# Tuning an antibody Fv against a HypC/HybG/HupF chaperone

The target was a bacterial hydrogenase formation chaperone of the HypC/HybG/HupF family.

Target sequence: MCLSVPSKVVEIHAGDAATVETMGVQRQVSLALMPEAVELGDYVLIHVGFAMNKIDEADALESLALYQEMIALMDAPHESN

Starting Fv, numbered sequentially along each chain: VH: QVQLVQSGAEVKKPGSSVKVSCKASGGTSKRYILSWVRQAPGQGLEWMGWIFHGRNFLNYAQKFQGRVIITADESSNTAYMELNSLKSEDTAVYYCAKLGPRDDSSGGGGGRGASIIWGQGTMVTVSS VL: DIVLTQTPLSLPVSLGDQASISCRSSQSLVNFRGNTHLHWYLQKPGQSPKLLIYKVSNRASGVPDRFSGSGSGTDFTLKISRVEAEDLGVYFCSQTGIDEFYTFGAGTKLELK

This is the structural model for those sequences.
């Protein structure tokens, strides 16, 4: 698994680090691989602890809604054929 | 009854590509997670990637990044897996597996249940 | 990457025996919502895998109660209280997640002595 759920930048730290929030859960990531500057409120895609790309807010929110739908399927009671 | 029906067995030469199809039939859901998993003869299961059918969301296992292409045709409820630059080590049975809403049962799982369905498998043999 | 290590790889039994299969994960399988997405499958010769246990301990519909799952964090166990002929085959543990979507153990072949 390479790319994951869009994460919102909620705090920027010295040394190319940021705190991001993904569906209510916060984590620290490195900005060292970002191709452009990052601001508070930006949405970024994370790979193995590194922010990789910005994504615009409309696309990020659409993606988050889809990931929430996926998680609901994964968390639901399961049956098989 | 929901079924996943995969395309038929293929024999391929090294360096070529294969494209396997997986058609979901018998159900009404258009929104489900569809994964591709392979199994070399006498060996275990190896995940290749997934697509969220109907949403154009997908991800690939790191091992296959750059060689695998997963697509879906929403109108035919069919997903595809293409594996390029085939090697003899790619000889395997390729499965599709669906995780989706329990939509073929009236009164199923309290309305929030899911089902996991596997296709019958597609044997791909890579030999010179 | 997540690695699932199953032991044993082969488990010879007599019908009526108890059987126990271990699955150990290289990382915690608890996702950020607090769910543990560790599952068990049975694959019989020439067939697709079939789900037995989802989320550690929940039996899938139609699975007999002689199958039980347990564990937490990184260590998980599948037990069969009395092995029947229909239980023979290869058992896989698996995990699912968004970041490391699917990983499978190498399998445990349950076979007659």
């Amino acid at each position: 698994m390479c790319l994951s759920v869009p994460s919102k930048v909620v705090e920027i730290h010295a040394g190319d680090a940021a705190t991001v929030e993904t569906m209510g859960v916060q984590r620290q990531v490195s900005l060292a691989l970002m191709p452009e500057a990052v601001e508070l409120g930006d949405y970024v895609l994370i790979h193995v602890g590194f922010a990789m790309n910005k994504i615009d807010e409309a696309d990020a929110l659409e993606s988050l809604a889809l990931y929430q739908e996926m998680i609901a399927l994964m968390d639901a009671p399961h049956e098989s054929n | 009854q929901v079924q996943l029906v995969q395309s038929g067995a293929e024999v391929k030469k090294p360096g070529s590509s294969v494209k396997v199809s997986c058609k979901a039939s018998g159900g009404t859901s258009k929104r489900y997670i569809l994964s591709w998993v392979r199994q070399a003869p006498g060996q275990g299961l190896e995940w290749m990637g997934w697509i969220f059918h109907g949403r154009n969301f997908l991800n690939y296992a790191q091992k296959f990044q750059g060689r695998v292409i997963i697509t879906a045709d929403e109108s035919s409820n069919t997903a595809y897996m293409e594996l390029n630059s085939l090697k003899s080590e790619d000889t395997a049975v390729y499965y599709c597996a669906k995780l989706g809403p329990r939509d073929d049962s009236s009164g199923g799982g309290g309305g929030r249940g899911a089902s996991i369905i596997w296709g019958q498998g597609t044997m791909v043999t890579v030999s010179s | 990457d997540i690695v699932l290590t199953q032991t044993p790889l082969s488990l010879p039994v007599s019908l009526g025996d108890q059987a126990s299969i271990s699955c150990r994960s290289s990382q915690s399988l608890v996702n950020f919502r607090g769910n543990t997405h560790l599952h068990w499958y049975l694959q019989k010769p020439g067939q697709s895998p079939k789900l037995l246990i989802y989320k550690v301990s929940n039996r899938a519909s139609g699975v007999p109660d002689r199958f039980s799952g347990s564990g937490s964090g990184t260590d998980f166990t599948l037990k069969i209280s009395r092995v029947e002929a229909e239980d023979l085959g290869v058992y896989f543990c698996s995990q699912t997640g968004i970041d490391e979507f699917y990983t499978f153990g190498a399998g445990t072949k349950l076979e007659l002595k």

All structures here are computer models, and every binding outcome was predicted from them rather than measured.

## Mutant 1

VH Arg102Pro, Ala114Ser and Ile116His, all in CDR-H3, came with VL Ile98Leu. Arg102 had formed a salt bridge with target Glu79, while Ala114 and Ile116 bonded backbone to backbone with that stretch. VL Ile98 lay against target Val5, Tyr67 and Ile71.

The mutant was predicted to bind worse than its parent, the starting Fv. No reliable pose emerged, so the cause stayed unclear.

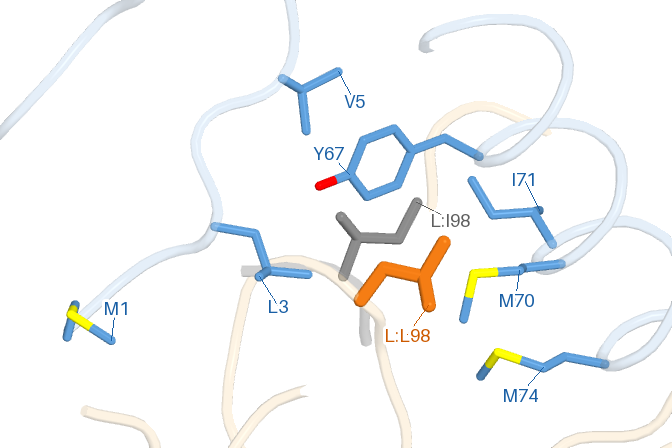
VL Ile98Leu near target Val5, Tyr67 and Ile71, with the old side chain gray, the new one orange and target residues blue. Here and below, any dashes link polar atoms that lie close in one sampled model; the text follows the consensus of the predictions, so the two can differ.

## Mutant 2

VH Leu99Gly removed a side chain that touched target Leu73, Met74 and His78. VL Phe32Leu shrank one resting on target Met23 and Val25.

Predicted binding was far worse, and the complex could not be modeled convincingly. Glycine may have left a hole in a hydrophobic patch, though neither swap was tested alone.

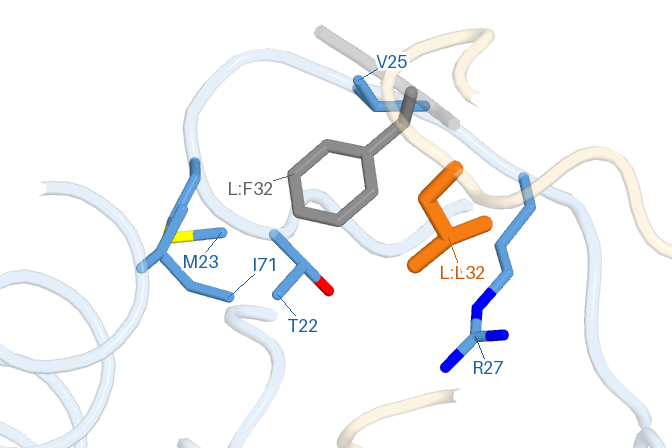
VL Phe32Leu beside target Thr22, Met23 and Val25.

## Mutant 3

VH Ile33Ala, Gly100Pro and Ile117Tyr joined VL Ala60Pro. Ile33 had pressed against target Met70 and Leu73, and Ile117 against Asn81. Gly100 and Ala60 only grazed the target.

This combination was predicted to bind far worse and gave no dependable pose. Lost hydrophobic bulk or loops stiffened by proline could each have been responsible.

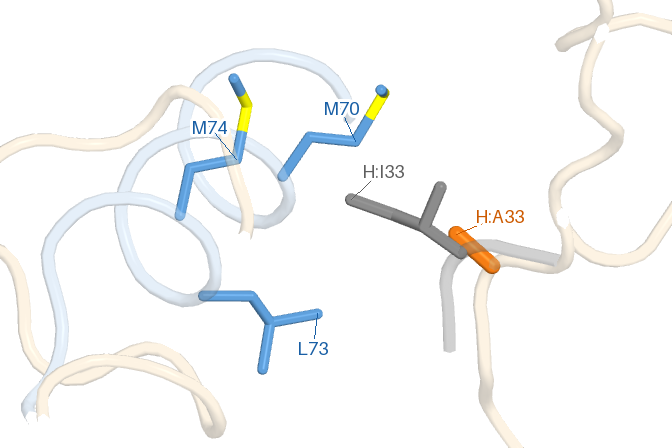
VH Ile33Ala, overlaid on the parent's pose, with target Met70, Leu73 and Met74.

## Mutant 4

Both swaps were in VL: His37Asn in CDR-L1 and Asp99Ser in CDR-L3. His37 had nestled against target Met74 and Asp75, hydrogen bonding to both, while Asp99 brushed Met1.

The pair was predicted to bind better and became the parent. Asn37 still touched Met74 and bonded to Asp75, a good partner for an amide. Ser99 made no steady contact, but neighboring VL Ile98 now reached target Met70. Shedding a negative charge near an acidic target may also have helped.

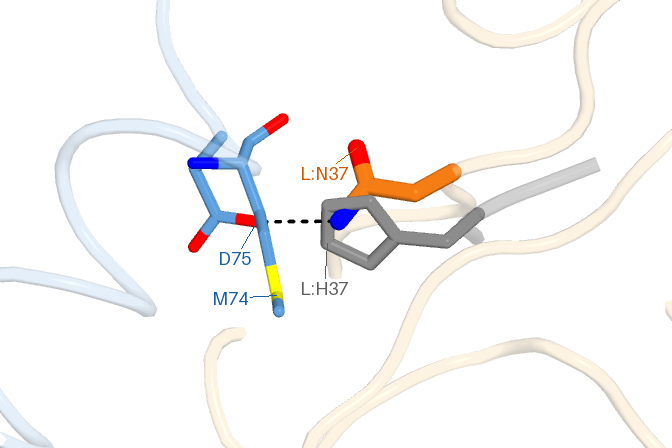
VL His37Asn next to target Met74 and Asp75.

## Mutant 5

VL Thr96Arg and Gly97Asp replaced adjacent CDR-L3 residues that had only skimmed target Met74.

Binding was predicted to be better, and both were carried forward. Arg96 settled against Met74, while Asp97 stayed marginal. VH Ile33 and Trp50 also gained Met74 as VL Asn37 and Phe101 lost it. Arginine's long hydrocarbon stem probably helped enclose the methionine, though the swaps were not separated.

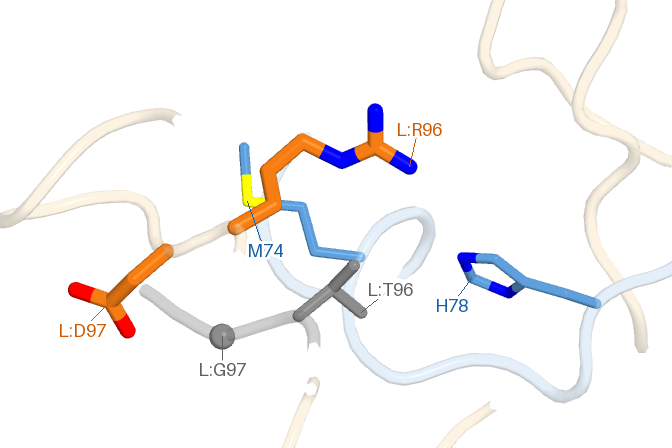
VL Thr96Arg and Gly97Asp with target Met74 and His78.

## Mutant 6

VH Ile116Phe was paired with the reversal VL Ser99Asp. Ile116 had a backbone bond to target Glu79, and in this parent Ser99 had come to hydrogen bond with the backbone of target Leu3.

The result was worse predicted binding. Phe116 kept its backbone bond, whereas Asp99 lost those to Leu3 and merely brushed the target's N-terminus. Serine seemed the better fit, perhaps because its hydroxyl can donate a hydrogen bond and a carboxylate cannot.

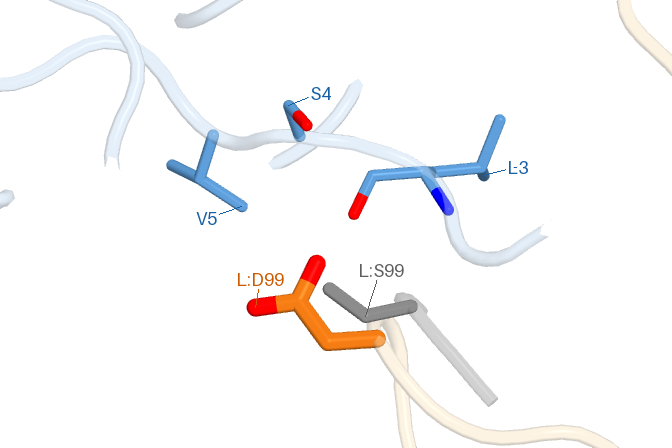
VL Ser99Asp alongside target Leu3, Ser4 and Val5.

## Mutant 7

VH Phe52Leu, Arg102Ala and Ile116His came with VL Arg96Thr. Phe52 had covered target Leu66, Glu69 and Met70. Arg102 and Ile116 held Glu79, and VL Arg96 leaned on Met74.

This mutant was predicted to bind far worse. Leu52 lost Leu66, Thr96 hardly reached Met74, and neither Ala102 nor His116 kept a steady contact. Loosening the target's helix and C-terminal tail together likely explained the size of the drop.

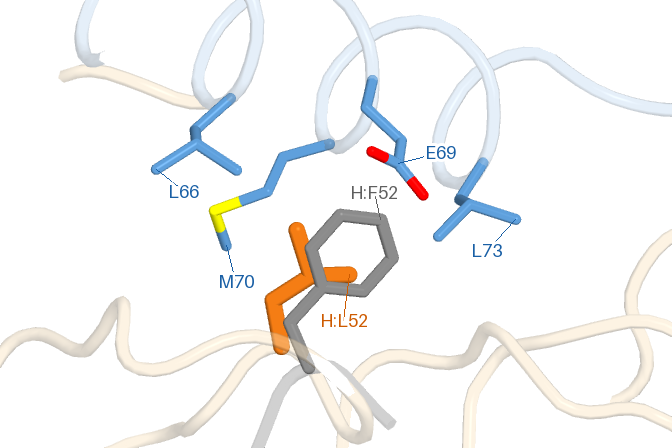
VH Phe52Leu facing target Leu66, Glu69 and Met70.

## Mutant 8

VH Phe52Leu returned with VL Phe32Leu, Tyr54Trp and Asp97Ser. Phe52 sat on the target helix as before, and Phe32 now touched Thr22, Met23 and Ile71. The framework residue Tyr54 lay on Pro77 and His78, while Asp97 grazed Met74.

Predicted binding was worse. Trp54 added a bond to the His78 backbone and Ser97 changed little, but Leu52 lost Glu69 and Leu32 had no stable contact. In both Leu52 mutants, leucine covered less helix than phenylalanine had, which may have contributed.

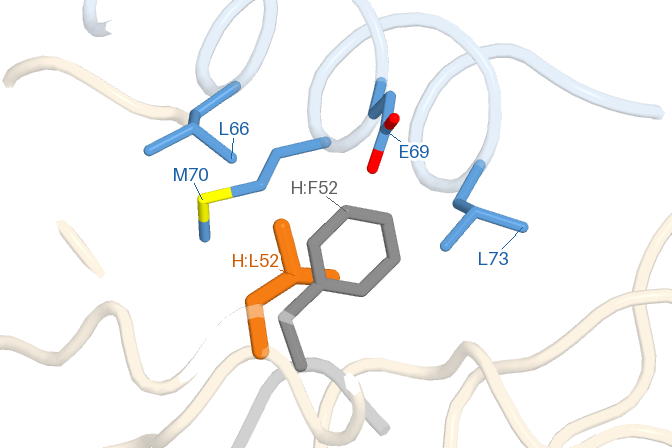
VH Phe52Leu with target Leu66, Glu69, Met70 and Leu73.

## Mutant 9

This mutant carried VH Arg102Ser and Ala114Ser. Arg102 had supplied the salt bridge to target Glu79, while Ala114 touched Leu73 and bonded to the backbone of Pro77 and Glu79.

It was predicted to bind about the same, so the parent stayed. Ser102 only brushed Ser80. Ser114 added a bond to the Leu73 backbone and shifted its backbone pairing to His78 and Ser80. The salt bridge was apparently dispensable, or else compensated.

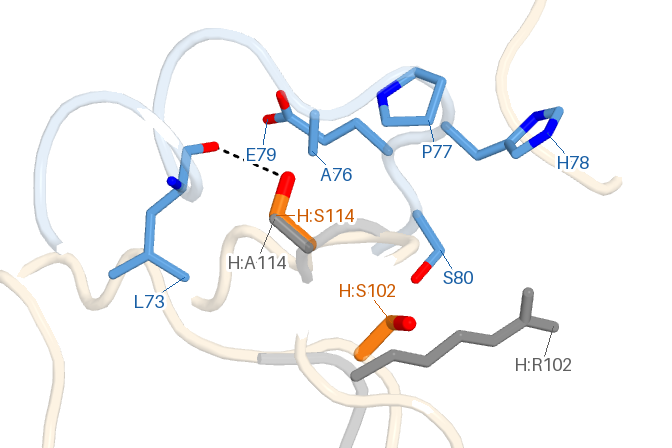
VH Ala114Ser and Arg102Ser near target Leu73 and the stretch from Ala76 to Ser80.

## Mutant 10

The swaps were VH Ile33Leu, Phe52Lys, Arg55Gln and Ser115His. Ile33 and Phe52 had together covered target Leu66, Glu69, Met70, Leu73 and Met74. Arg55 formed a salt bridge with Glu69, and Ser115 skimmed Glu79.

The mutant was predicted to bind far worse, with no trustworthy pose. Putting a charge on a largely greasy surface while removing a salt bridge was a plausible cause.

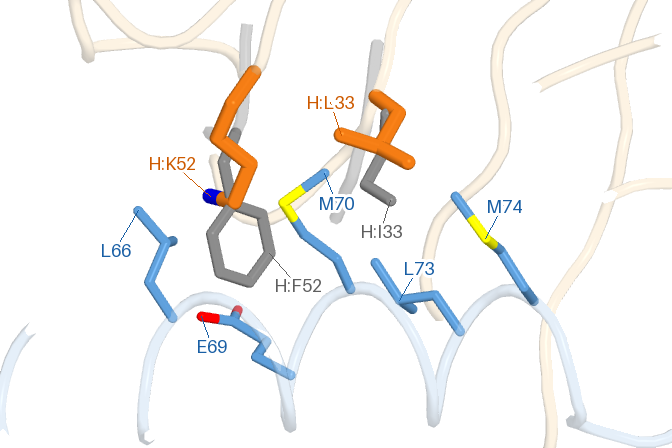
VH Ile33Leu and Phe52Lys by target Leu66, Glu69, Met70, Leu73 and Met74.

## Mutant 11

CDR-H3 received VH Leu99Arg, Pro101Arg, Arg102Lys and Ile116Val. Leu99 had touched target Leu73, Met74 and His78, and Pro101 touched Leu73. The other two held Glu79.

Binding was predicted to be worse, and the pose shifted. Arg99 kept only Met74, Arg101 stayed on Leu73, Lys102 bonded to His78, and Val116 lost steady contact. Despite the target's acidity, this hydrophobic patch seemed a poor home for extra positive charges.

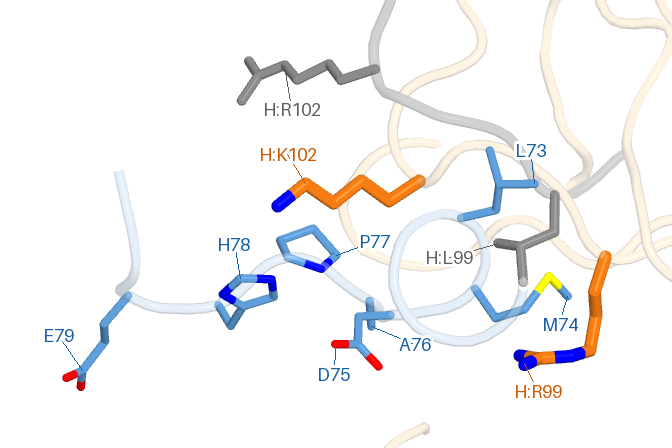
VH Leu99Arg and Arg102Lys with target residues Leu73 through Glu79.

## Mutant 12

VH Arg102Ser and Ile116Val were combined with VL Phe32Leu and Ala60Phe. Arg102 and Ile116 had held target Glu79, and Phe32 touched Thr22, Met23 and Ile71. Ala60, in CDR-L2, had no steady contact.

This set was predicted to bind better and became the parent. Phe60 spread across target His78, Glu79 and Ser80. Val116 also met His78, Ser102 hydrogen bonded to Glu79, and Leu32 kept only Thr22. The new aromatic surface against the tail was an appealing explanation, since the other swaps had appeared in mutants that did not improve, but Phe60 was never tested alone.

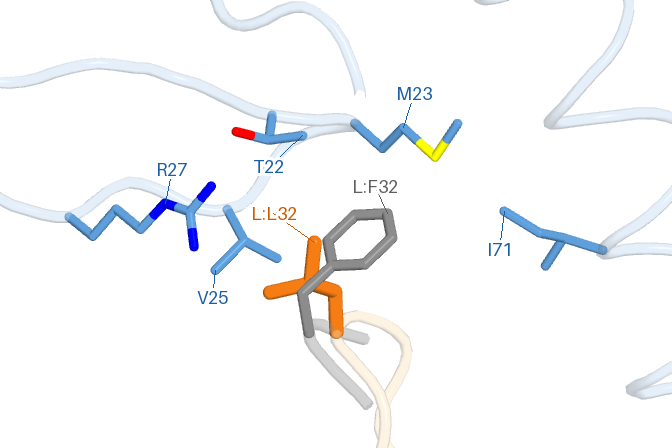
VL Phe32Leu near target Thr22, Met23 and Ile71.

## Mutant 13

VL Arg33Asn replaced a residue that lightly touched target Met23, Ile71 and Asp75. VL Ile98Val shortened one lying among Leu3, Tyr67, Met70 and Ile71.

The pair was predicted to bind far worse. Asn33 gained a bond to Asp75, and Val98 exchanged Leu3 for Met74. Elsewhere, VH Ser102 lost its bond to target Glu79 and VL Asp1 its bond to Met1. A looser hold on the target's ends may have mattered, but the contacts did not fully explain so large a drop.

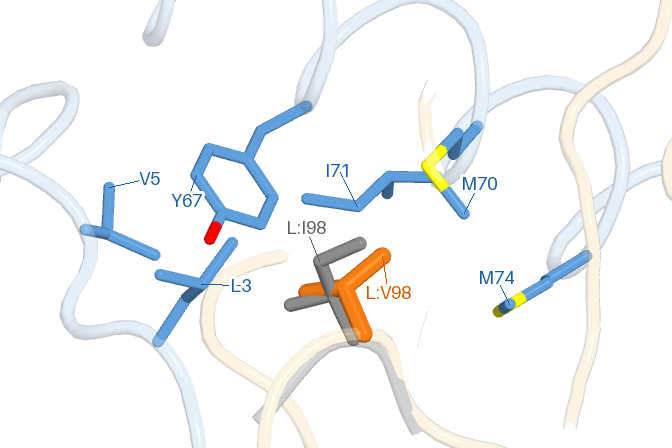
VL Ile98Val among target Leu3, Tyr67, Met70, Ile71 and Met74.

## Mutant 14

VH Ile33Trp and VL Arg33Tyr introduced aromatic rings. Ile33 had fitted against target Met70, Leu73 and Met74, while Arg33 grazed Met23, Ile71 and Asp75.

Far worse binding was predicted, and no credible pose was found. Tryptophan may have been too bulky for the space beside the helix.

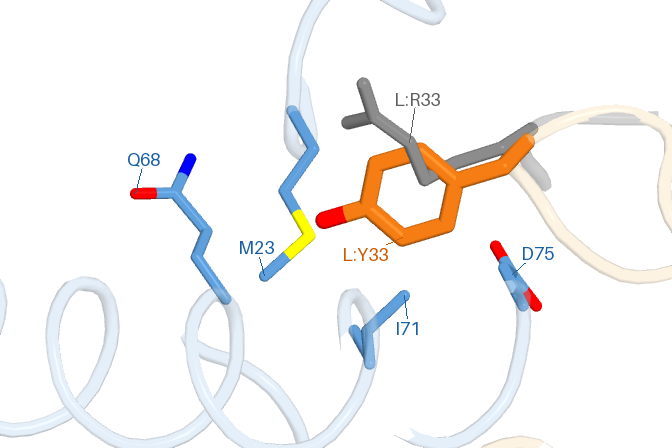
VL Arg33Tyr, overlaid on the parent's pose, with target Met23, Gln68, Ile71 and Asp75.

## Mutant 15

VH Ile33Tyr and Phe57Ile accompanied VL Leu32Thr and Asn37Thr. Ile33 sat as before, and Phe57 covered target Leu66, Tyr67 and Met70. Leu32 touched Thr22, and Asn37 bonded to Asp75.

Predicted binding was far worse, without a reliable pose. Every mutant that replaced VH Ile33, whether with something smaller, similar or larger, had ended this way. That suggested a shape-sensitive site, although other swaps always came along.

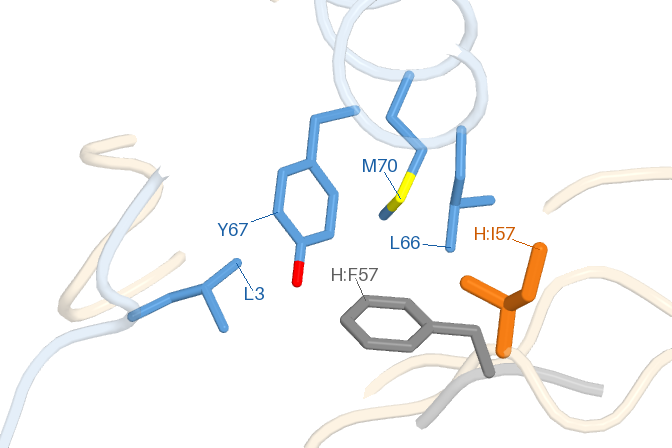
VH Phe57Ile, overlaid on the parent's pose, near target Leu66, Tyr67 and Met70.

## Mutant 16

VH Arg112Leu came with VL Leu32Arg, Asn35Gly and Lys55Gln. Arg112 had brushed target Ala76 and Pro77, and Leu32 touched Thr22. Asn35 and Lys55 both hydrogen bonded to Asp75, the lysine through that residue's backbone.

The mutant was predicted to bind far worse and could not be placed with confidence. Disrupting the polar network around Asp75 was one likely reason.

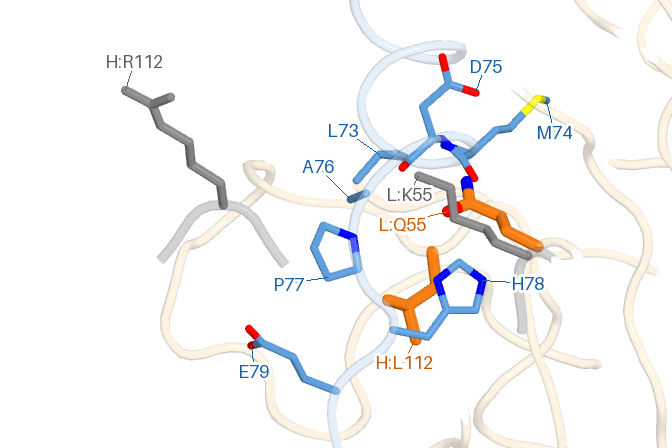
VH Arg112Leu and VL Lys55Gln, overlaid on the parent's pose, with target Leu73 through Glu79.

## The best design and what the target wants

Mutant 12 was the best overall: VH: QVQLVQSGAEVKKPGSSVKVSCKASGGTSKRYILSWVRQAPGQGLEWMGWIFHGRNFLNYAQKFQGRVIITADESSNTAYMELNSLKSEDTAVYYCAKLGPSDDSSGGGGGRGASVIWGQGTMVTVSS VL: DIVLTQTPLSLPVSLGDQASISCRSSQSLVNLRGNTNLHWYLQKPGQSPKLLIYKVSNRFSGVPDRFSGSGSGTDFTLKISRVEAEDLGVYFCSQRDISEFYTFGAGTKLELK

It carried VH Arg102Ser and Ile116Val, plus VL Phe32Leu, His37Asn, Ala60Phe, Thr96Arg, Gly97Asp and Asp99Ser. It was predicted to bind far better than the starting Fv, with moderate confidence in the modeled interface.

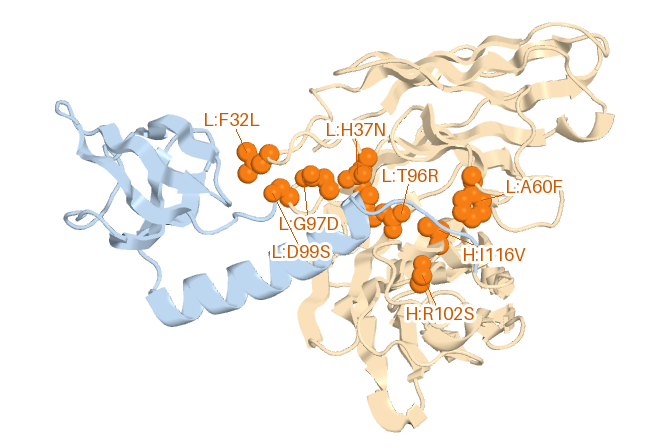
The final complex, with the target pale blue, the Fv pale orange and side chains that differ from the start as orange spheres.

The predictions favored close hydrophobic cover for the target's helix at Leu66, Tyr67, Met70, Ile71, Leu73 and Met74. That came from aromatic VH Trp50, Phe52 and Phe57, aliphatic VH Ile33 and Leu99, VL Ile98 and the stem of VL Arg96. The helix's acidic residues had polar partners: VH Arg31 and Arg55 for Glu69, and VL Asn31, Asn35, Asn37 and Lys55 for Asp75.

At the target's tail, the models favored backbone pairing with VH Ala114 and nonpolar surface around His78 from VL Tyr54, VL Phe60 and VH Val116. A salt bridge to Glu79 appeared optional. At the N-terminus, a small hydrogen bond donor at VL Ser99 suited target Leu3.

Because swaps always came in groups, the cautions are inferences. The predictions argued against replacing VH Ile33, shrinking VH Phe52 or VL Ile98, putting glycine or a charge in place of VH Leu99, and stripping target Asp75 of its partners.